A binding site built from aromatic rings, flexible loops and a few basic side chains poses a mixed chemical problem: a partner has to cover nonpolar surface while satisfying the polar groups around it. The bacterial DUF1905 domain-containing protein presented such a site to a nanobody (VHH). All structures and effects described here came from a structure prediction model, not from measurement, and real binding may differ.

Target sequence: MKPKTYTFKAKLWIYPGNTAWHFVTINKVLAKKINDDRMEPRGGWGSIPMTVSVGDTVWDTSIFWSKDGTFLLPIKNEVRKKEGIYADDTVHVTLATRHR

Starting nanobody: QVQLVESGGGVVQTGDSLMLSCTVSGHTSSIASVGWFRQTPRKQREFVAAINVILDKTIYGNSVKGRFTVSRDNAKNMVYLRMNSLKPEDTAVYFCAVLLEFTDEQDRAELYDYWGQGTQVTVSS

Structure prediction before any mutation:
Amino acid sequence: MKPKTYTFKAKLWIYPGNTAWHFVTINKVLAKKINDDRMEPRGGWGSIPMTVSVGDTVWDTSIFWSKDGTFLLPIKNEVRKKEGIYADDTVHVTLATRHR
Amino acid sequence: QVQLVESGGGVVQTGDSLMLSCTVSGHTSSIASVGWFRQTPRKQREFVAAINVILDKTIYGNSVKGRFTVSRDNAKNMVYLRMNSLKPEDTAVYFCAVLLEFTDEQDRAELYDYWGQGTQVTVSS
Repeated sequence: MKPKTYTFKAKLWIYPGNTAWHFVTINKVLAKKINDDRMEPRGGWGSIPMTVSVGDTVWDTSIFWSKDGTFLLPIKNEVRKKEGIYADDTVHVTLATRHR
Repeated sequence: QVQLVESGGGVVQTGDSLMLSCTVSGHTSSIASVGWFRQTPRKQREFVAAINVILDKTIYGNSVKGRFTVSRDNAKNMVYLRMNSLKPEDTAVYFCAVLLEFTDEQDRAELYDYWGQGTQVTVSS
């Protein structure tokens, strides 16, 4: 079965507090489409496994459902350093569904 | 480096409650989740529960859902496992572990980066 892909742009932001974690938000419209395209139940955290592409970097992670109807995508430090992206930058993201 | 210390294990009776603590120290800013696993001599480590310490999301293994609760105290860098309605089948060494990566596979022990030494819980008939 072929992976489904989704492409979008979003602002990179830092989770408030003393953590180093950075996220992009998948807006409500795209989040609904991703949910509607699924035939499988969500994981225990309402998460969906994804292969992510930003610039020349590809890695595996998950997107995490938020109670406001969006998903959060973590962008780990090694990707940010390799691609030279910082908080408040607009990031061009491609997601592809994957099996766990 | 991250260090983990479990405490609160002991011998209890069927039906009792017990709370385990996991003290997390060292370089904690990159931690995504803390998980609880348990081990008996004949079986692979079994997933018990996990909490994502950034998003405050929790999950539970099927055998403990409804009986166990994981929680955290941010100010103290502590994670707790409250175990209610204990059964002899819950007898095991309980480990806490740290995951430095966001994943939906937090139930996979092999993905965890740092482990505590474990604490024994024994539930008598």

Residues are numbered sequentially along each chain, not by an antibody scheme. Each mutant was compared with its parent, the best design so far, and its mutations were kept only if predicted binding improved.

## Mutant 1: D107G

Binder D107, in the CDR3 loop, formed a salt bridge with target R100. Replacing it with glycine decreased predicted affinity. The mutant could not be placed reliably on the target, so its contacts were unknown, but loss of the charge pair was a likely cause.

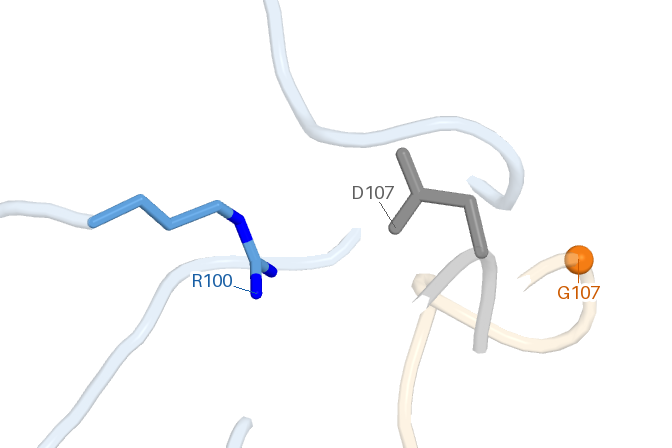
D107G beside target R100, with the old side chain in gray, the new residue in orange and the target in blue. Here and below, any dashes link polar atoms that lie close in one sampled model; the text follows the consensus of the predictions, so the two can differ.

## Mutant 2: D107Y

The same aspartate, paired with target R100, was next changed to tyrosine. This mutant was also a poorer predicted binder, with an uncertain pose. Since neither a tiny nor a large neutral residue could stand in, the negative charge probably mattered in this parent.

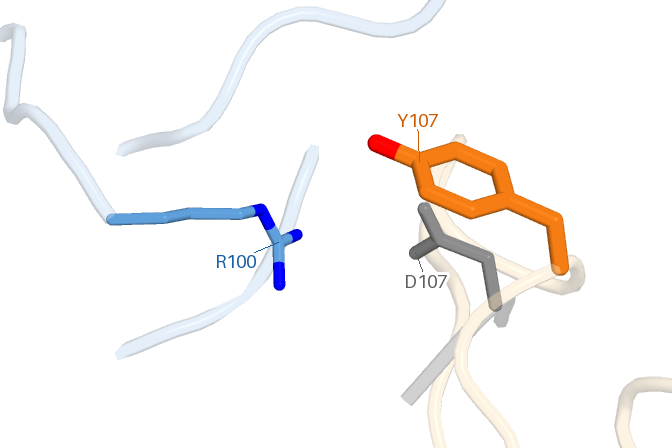
D107Y beside target R100.

## Mutant 3: I54M

In CDR2, binder I54 lay against target Y15, T19, W21 and F23 and made a backbone hydrogen bond to Y15. Methionine here was predicted to impair binding. No dependable structure emerged, but the compact, branched isoleucine may have fitted among the rings better than a long, flexible chain.

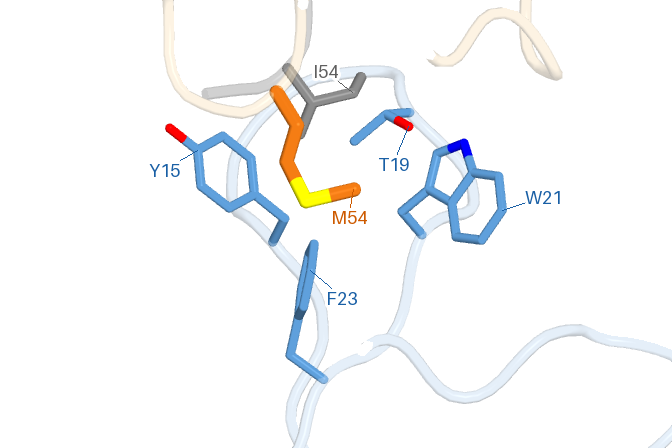
I54M laid onto the parent's pose, with target Y15, T19, W21 and F23.

## Mutant 4: F102E

Binder F102 in CDR3 nestled among target W21, F23, F64 and P74, with a backbone hydrogen bond to T61. On mutation to glutamate, predicted affinity decreased sharply. The complex was poorly defined, plausibly because a carboxylate would have to shed water in a nonpolar patch with no countercharge.

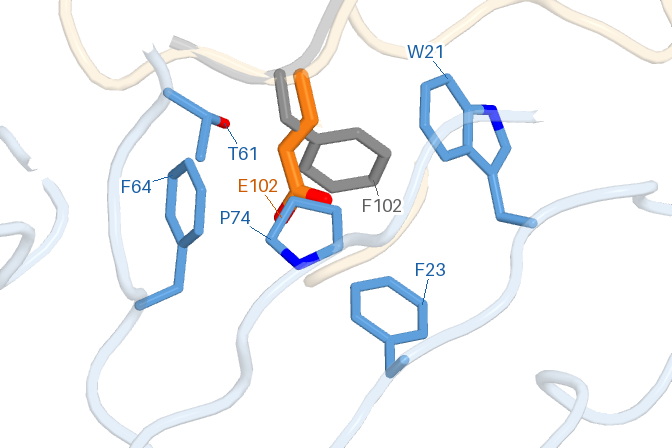
F102E laid onto the parent's pose, with target W21, F23, T61, F64 and P74.

## Mutant 5: F102V

Valine offered the same aromatic patch a smaller hydrophobic group in place of binder F102. The result was a poorer predicted binder, though the loss was smaller than with glutamate. Its pose was unresolved, but the comparison suggested that the ring's size and flat face counted as well as its nonpolar character.

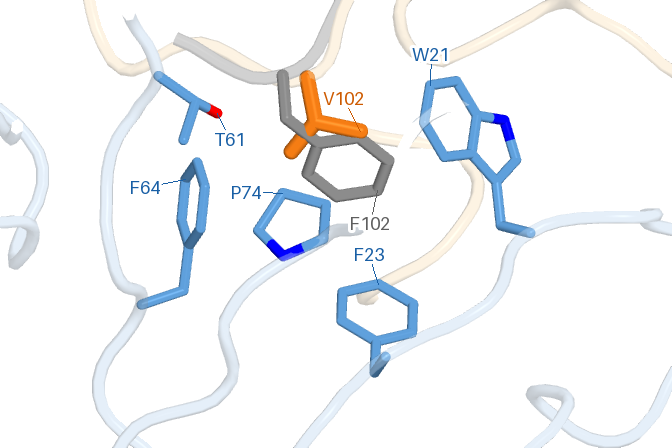
F102V with target W21, F23, T61, F64 and P74.

## Mutant 6: E105Q

Binder E105 in CDR3 only grazed target R98 and R100. Changing it to glutamine, similar in shape but neutral, was predicted to impair binding and left the pose uncertain. Such slight contacts did not explain the loss, although longer-range attraction to the arginines might have.

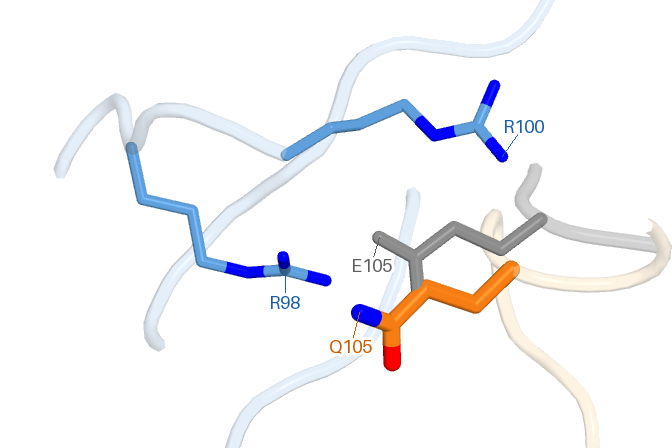
E105Q near target R98 and R100.

## Mutant 7: S29L

In CDR1, binder S29 made a backbone hydrogen bond to target T19. With leucine in its place, predicted affinity increased. L29 kept that bond, rested against target N18 and T19, and added a hydrogen bond between its main chain and that of A20. The larger side chain probably helped the two loops settle together. S29L was carried forward.

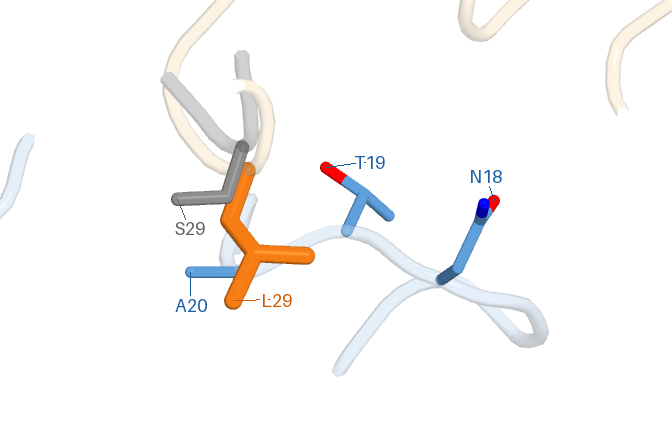
S29L with target N18, T19 and A20.

## Mutant 8: A32L

Binder A32 in CDR1, which touched target W21, was enlarged to leucine. This was predicted to impair binding severely, and no reliable complex was obtained. The space beside the tryptophan probably had room for little more than a methyl group.

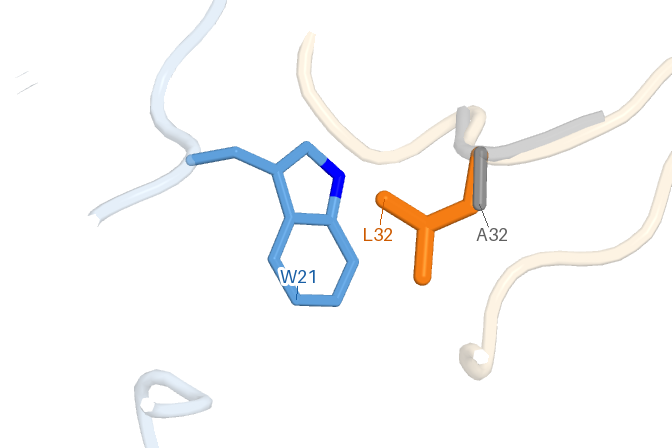
A32L laid onto the parent's pose, with target W21.

## Mutant 9: K57S

Binder K57 in CDR2 lay along target W45 and hydrogen-bonded to the backbones of W45 and W65. The serine mutant was a poorer predicted binder. S57 still touched W45 but made neither bond; elsewhere, binder A50 gained contact with W45 and binder L55 lost contact with target Y15. Serine perhaps offered too little in exchange for the lost interactions.

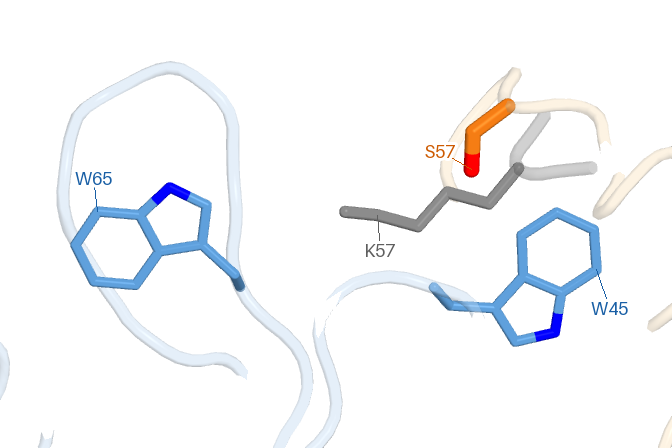
K57S with target W45 and W65.

## Mutant 10: L100Y

Binder L100 in CDR3 was only marginally in contact with target W21. Tyrosine left predicted affinity essentially unchanged, and leucine was retained. Y100 likewise just brushed W21, which suggested that this position lay at the fringe of the interface.

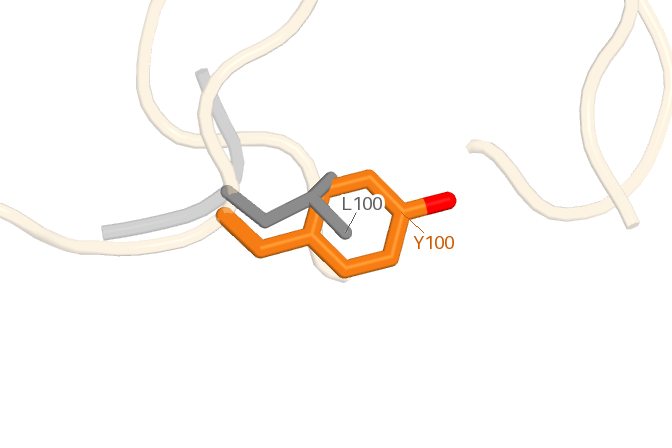
L100Y, with no target residue close enough to be drawn.

## Mutant 11: I59F

Phenylalanine replaced binder I59, a CDR2 residue in light contact with target G44 and W45. The mutant was a far poorer predicted binder and had no well-defined pose. The sparse original contacts did not account for so large an effect, though the rigid ring may have crowded its neighbors.

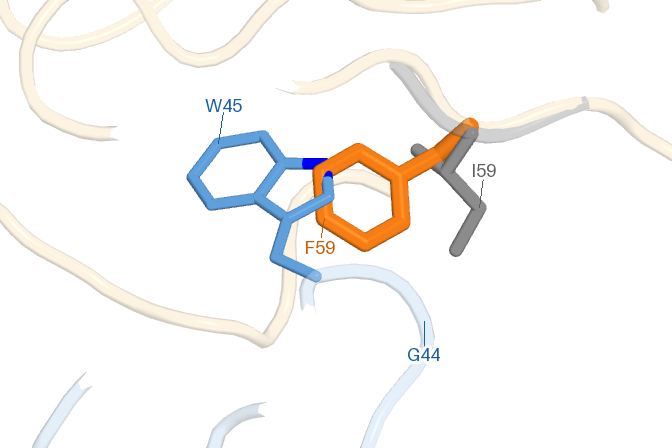
I59F laid onto the parent's pose, with target G44 and W45.

## Mutant 12: I31L and K57D

Two binder mutations, I31L and K57D, were made together. I31 in CDR1 had a backbone hydrogen bond to target W21, while K57 touched target W45 and bonded to the W45 and W65 backbones. The pair was predicted to improve binding, and both joined S29L in the parent.

L31 kept its bond, and D57 stayed against W45 without the lysine's hydrogen bonds. Binder A50 and L55 gained contact with W45, and binder D56 gained a backbone hydrogen bond to target K67, while binder L29 lost its contacts with target N18 and T19. A closer fit of CDR2 around W45 may have outweighed the losses, but neither mutation could be credited alone.

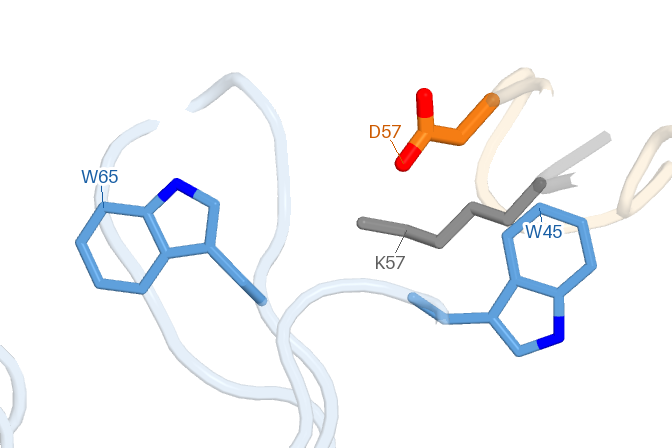
K57D with target W45 and W65.

## Mutant 13: T103W

Binder T103 in CDR3 formed a backbone hydrogen bond with target W45. Tryptophan here greatly decreased predicted affinity. W103 lost the bond and scarcely reached W45. Binder L55, D56 and D104 also lost interactions with target W45, K67 and S47, respectively, although binder L29 regained its hold on T19. The bulky ring seemed to have shifted the whole interface.

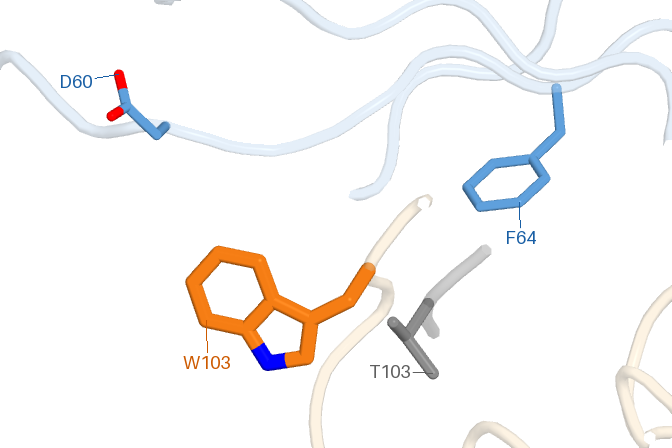
T103W with target D60 and F64.

## Mutant 14: F102G

Glycine removed the ring that binder F102 placed among target W21, F23, F64 and P74. The mutant was a much poorer predicted binder, with no trustworthy pose. Leaving the patch unfilled was the likely cause, consistent with the milder loss for valine in an earlier parent.

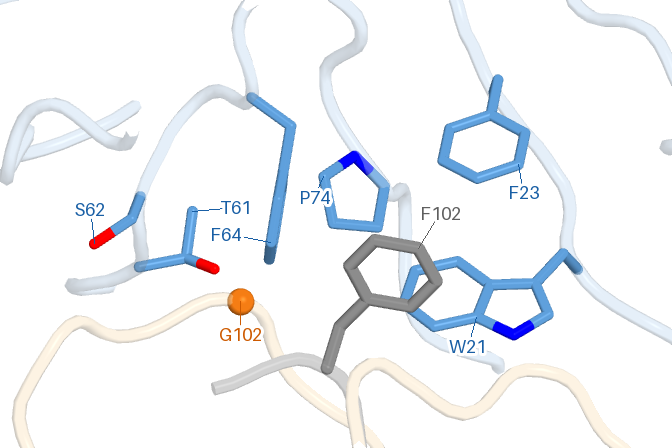
F102G with target W21, F23, T61, S62, F64 and P74.

## Mutant 15: I54M and F102V

I54M and F102V were combined, altering two binder residues that both touched target W21 and F23. Predicted affinity decreased steeply, and the new contacts could not be established. Each mutation had been unfavorable in the starting design, and apparently neither compensated for the other on their shared aromatic surface.

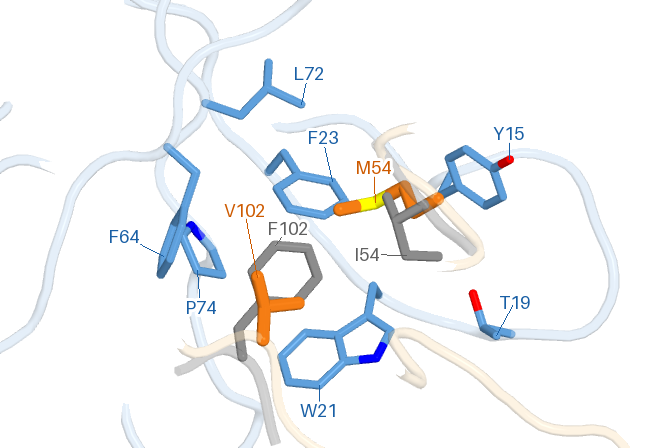
I54M and F102V laid onto the parent's pose, with target Y15, T19, W21, F23, F64, L72 and P74.

## Mutant 16: S30G

Binder S30 in CDR1 made a backbone hydrogen bond to target W21. The glycine mutant was a better predicted binder and became the parent. G30 kept the bond and added a main-chain hydrogen bond with target T19, while the one between binder L29 and target A20 disappeared. Glycine's conformational freedom may have let the two backbones align more comfortably.

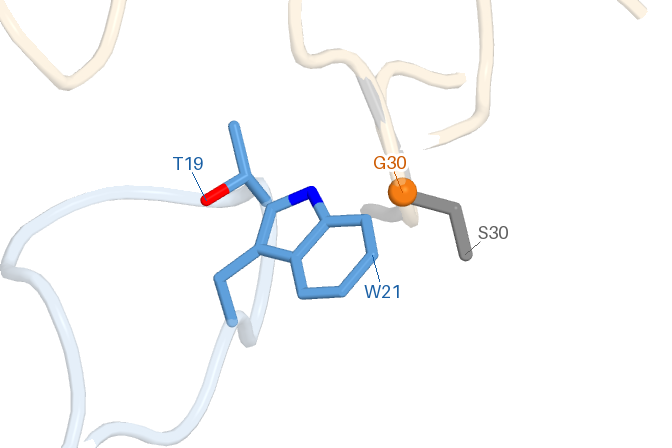
S30G with target T19 and W21.

## Mutant 17: T103I

Binder T103, with its backbone hydrogen bond to target W45, was changed to isoleucine. The mutation was predicted to impair binding. The bond survived, so the contacts did not explain the result. Taken with T103W, it suggested a preference for a small or polar side chain.

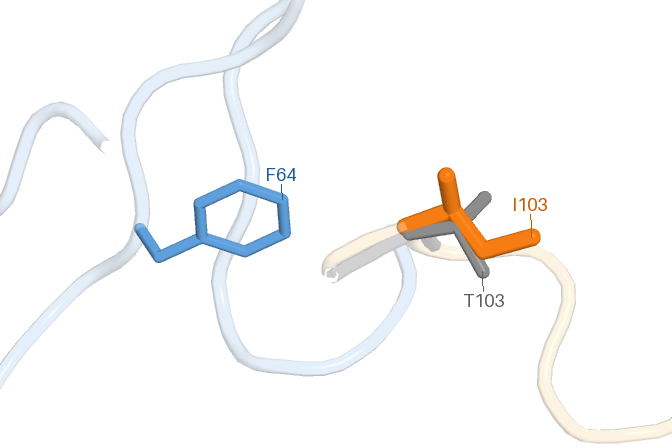
T103I with target F64.

## What the predictions favored

The best design was mutant 16, carrying S29L, S30G, I31L and K57D. It was a far better predicted binder than the starting nanobody, and its interface was modelled with confidence.

Final nanobody: QVQLVESGGGVVQTGDSLMLSCTVSGHTLGLASVGWFRQTPRKQREFVAAINVILDDTIYGNSVKGRFTVSRDNAKNMVYLRMNSLKPEDTAVYFCAVLLEFTDEQDRAELYDYWGQGTQVTVSS

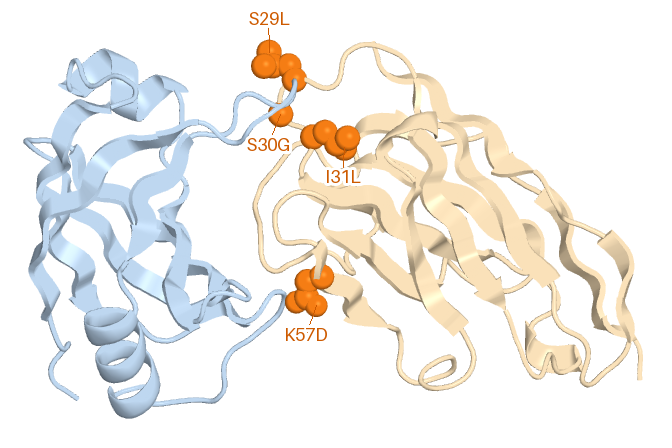
The final complex, with the target in pale blue, the binder in pale orange and the side chains that differ from the start as orange spheres.

The predictions favored a binder that covered the target's aromatic patch around W21 and F23 with phenylalanine at position 102 and a branched isoleucine at 54. Beside this core, CDR1 held target T19 and W21 through backbone hydrogen bonds, and fared best with leucine at 29, glycine at 30 and a small alanine at 32. Target W45 formed a second center, surrounded by binder A50, N52, L55, D57, I59 and Q106 and hydrogen-bonded to T103. L31 and D57 were supported only as a pair.

Acidic CDR3 residues suited the target's basic side chains. In the final model, binder E101 paired with target K76 and binder D104 with target R100, while the acids at 105 and 107 had been favored in the starting design. The changes to avoid, according to the predictions, were neutralizing those two acids, shrinking or charging F102, placing methionine at 54 or serine at 57, and adding bulk at 32, 59 or 103.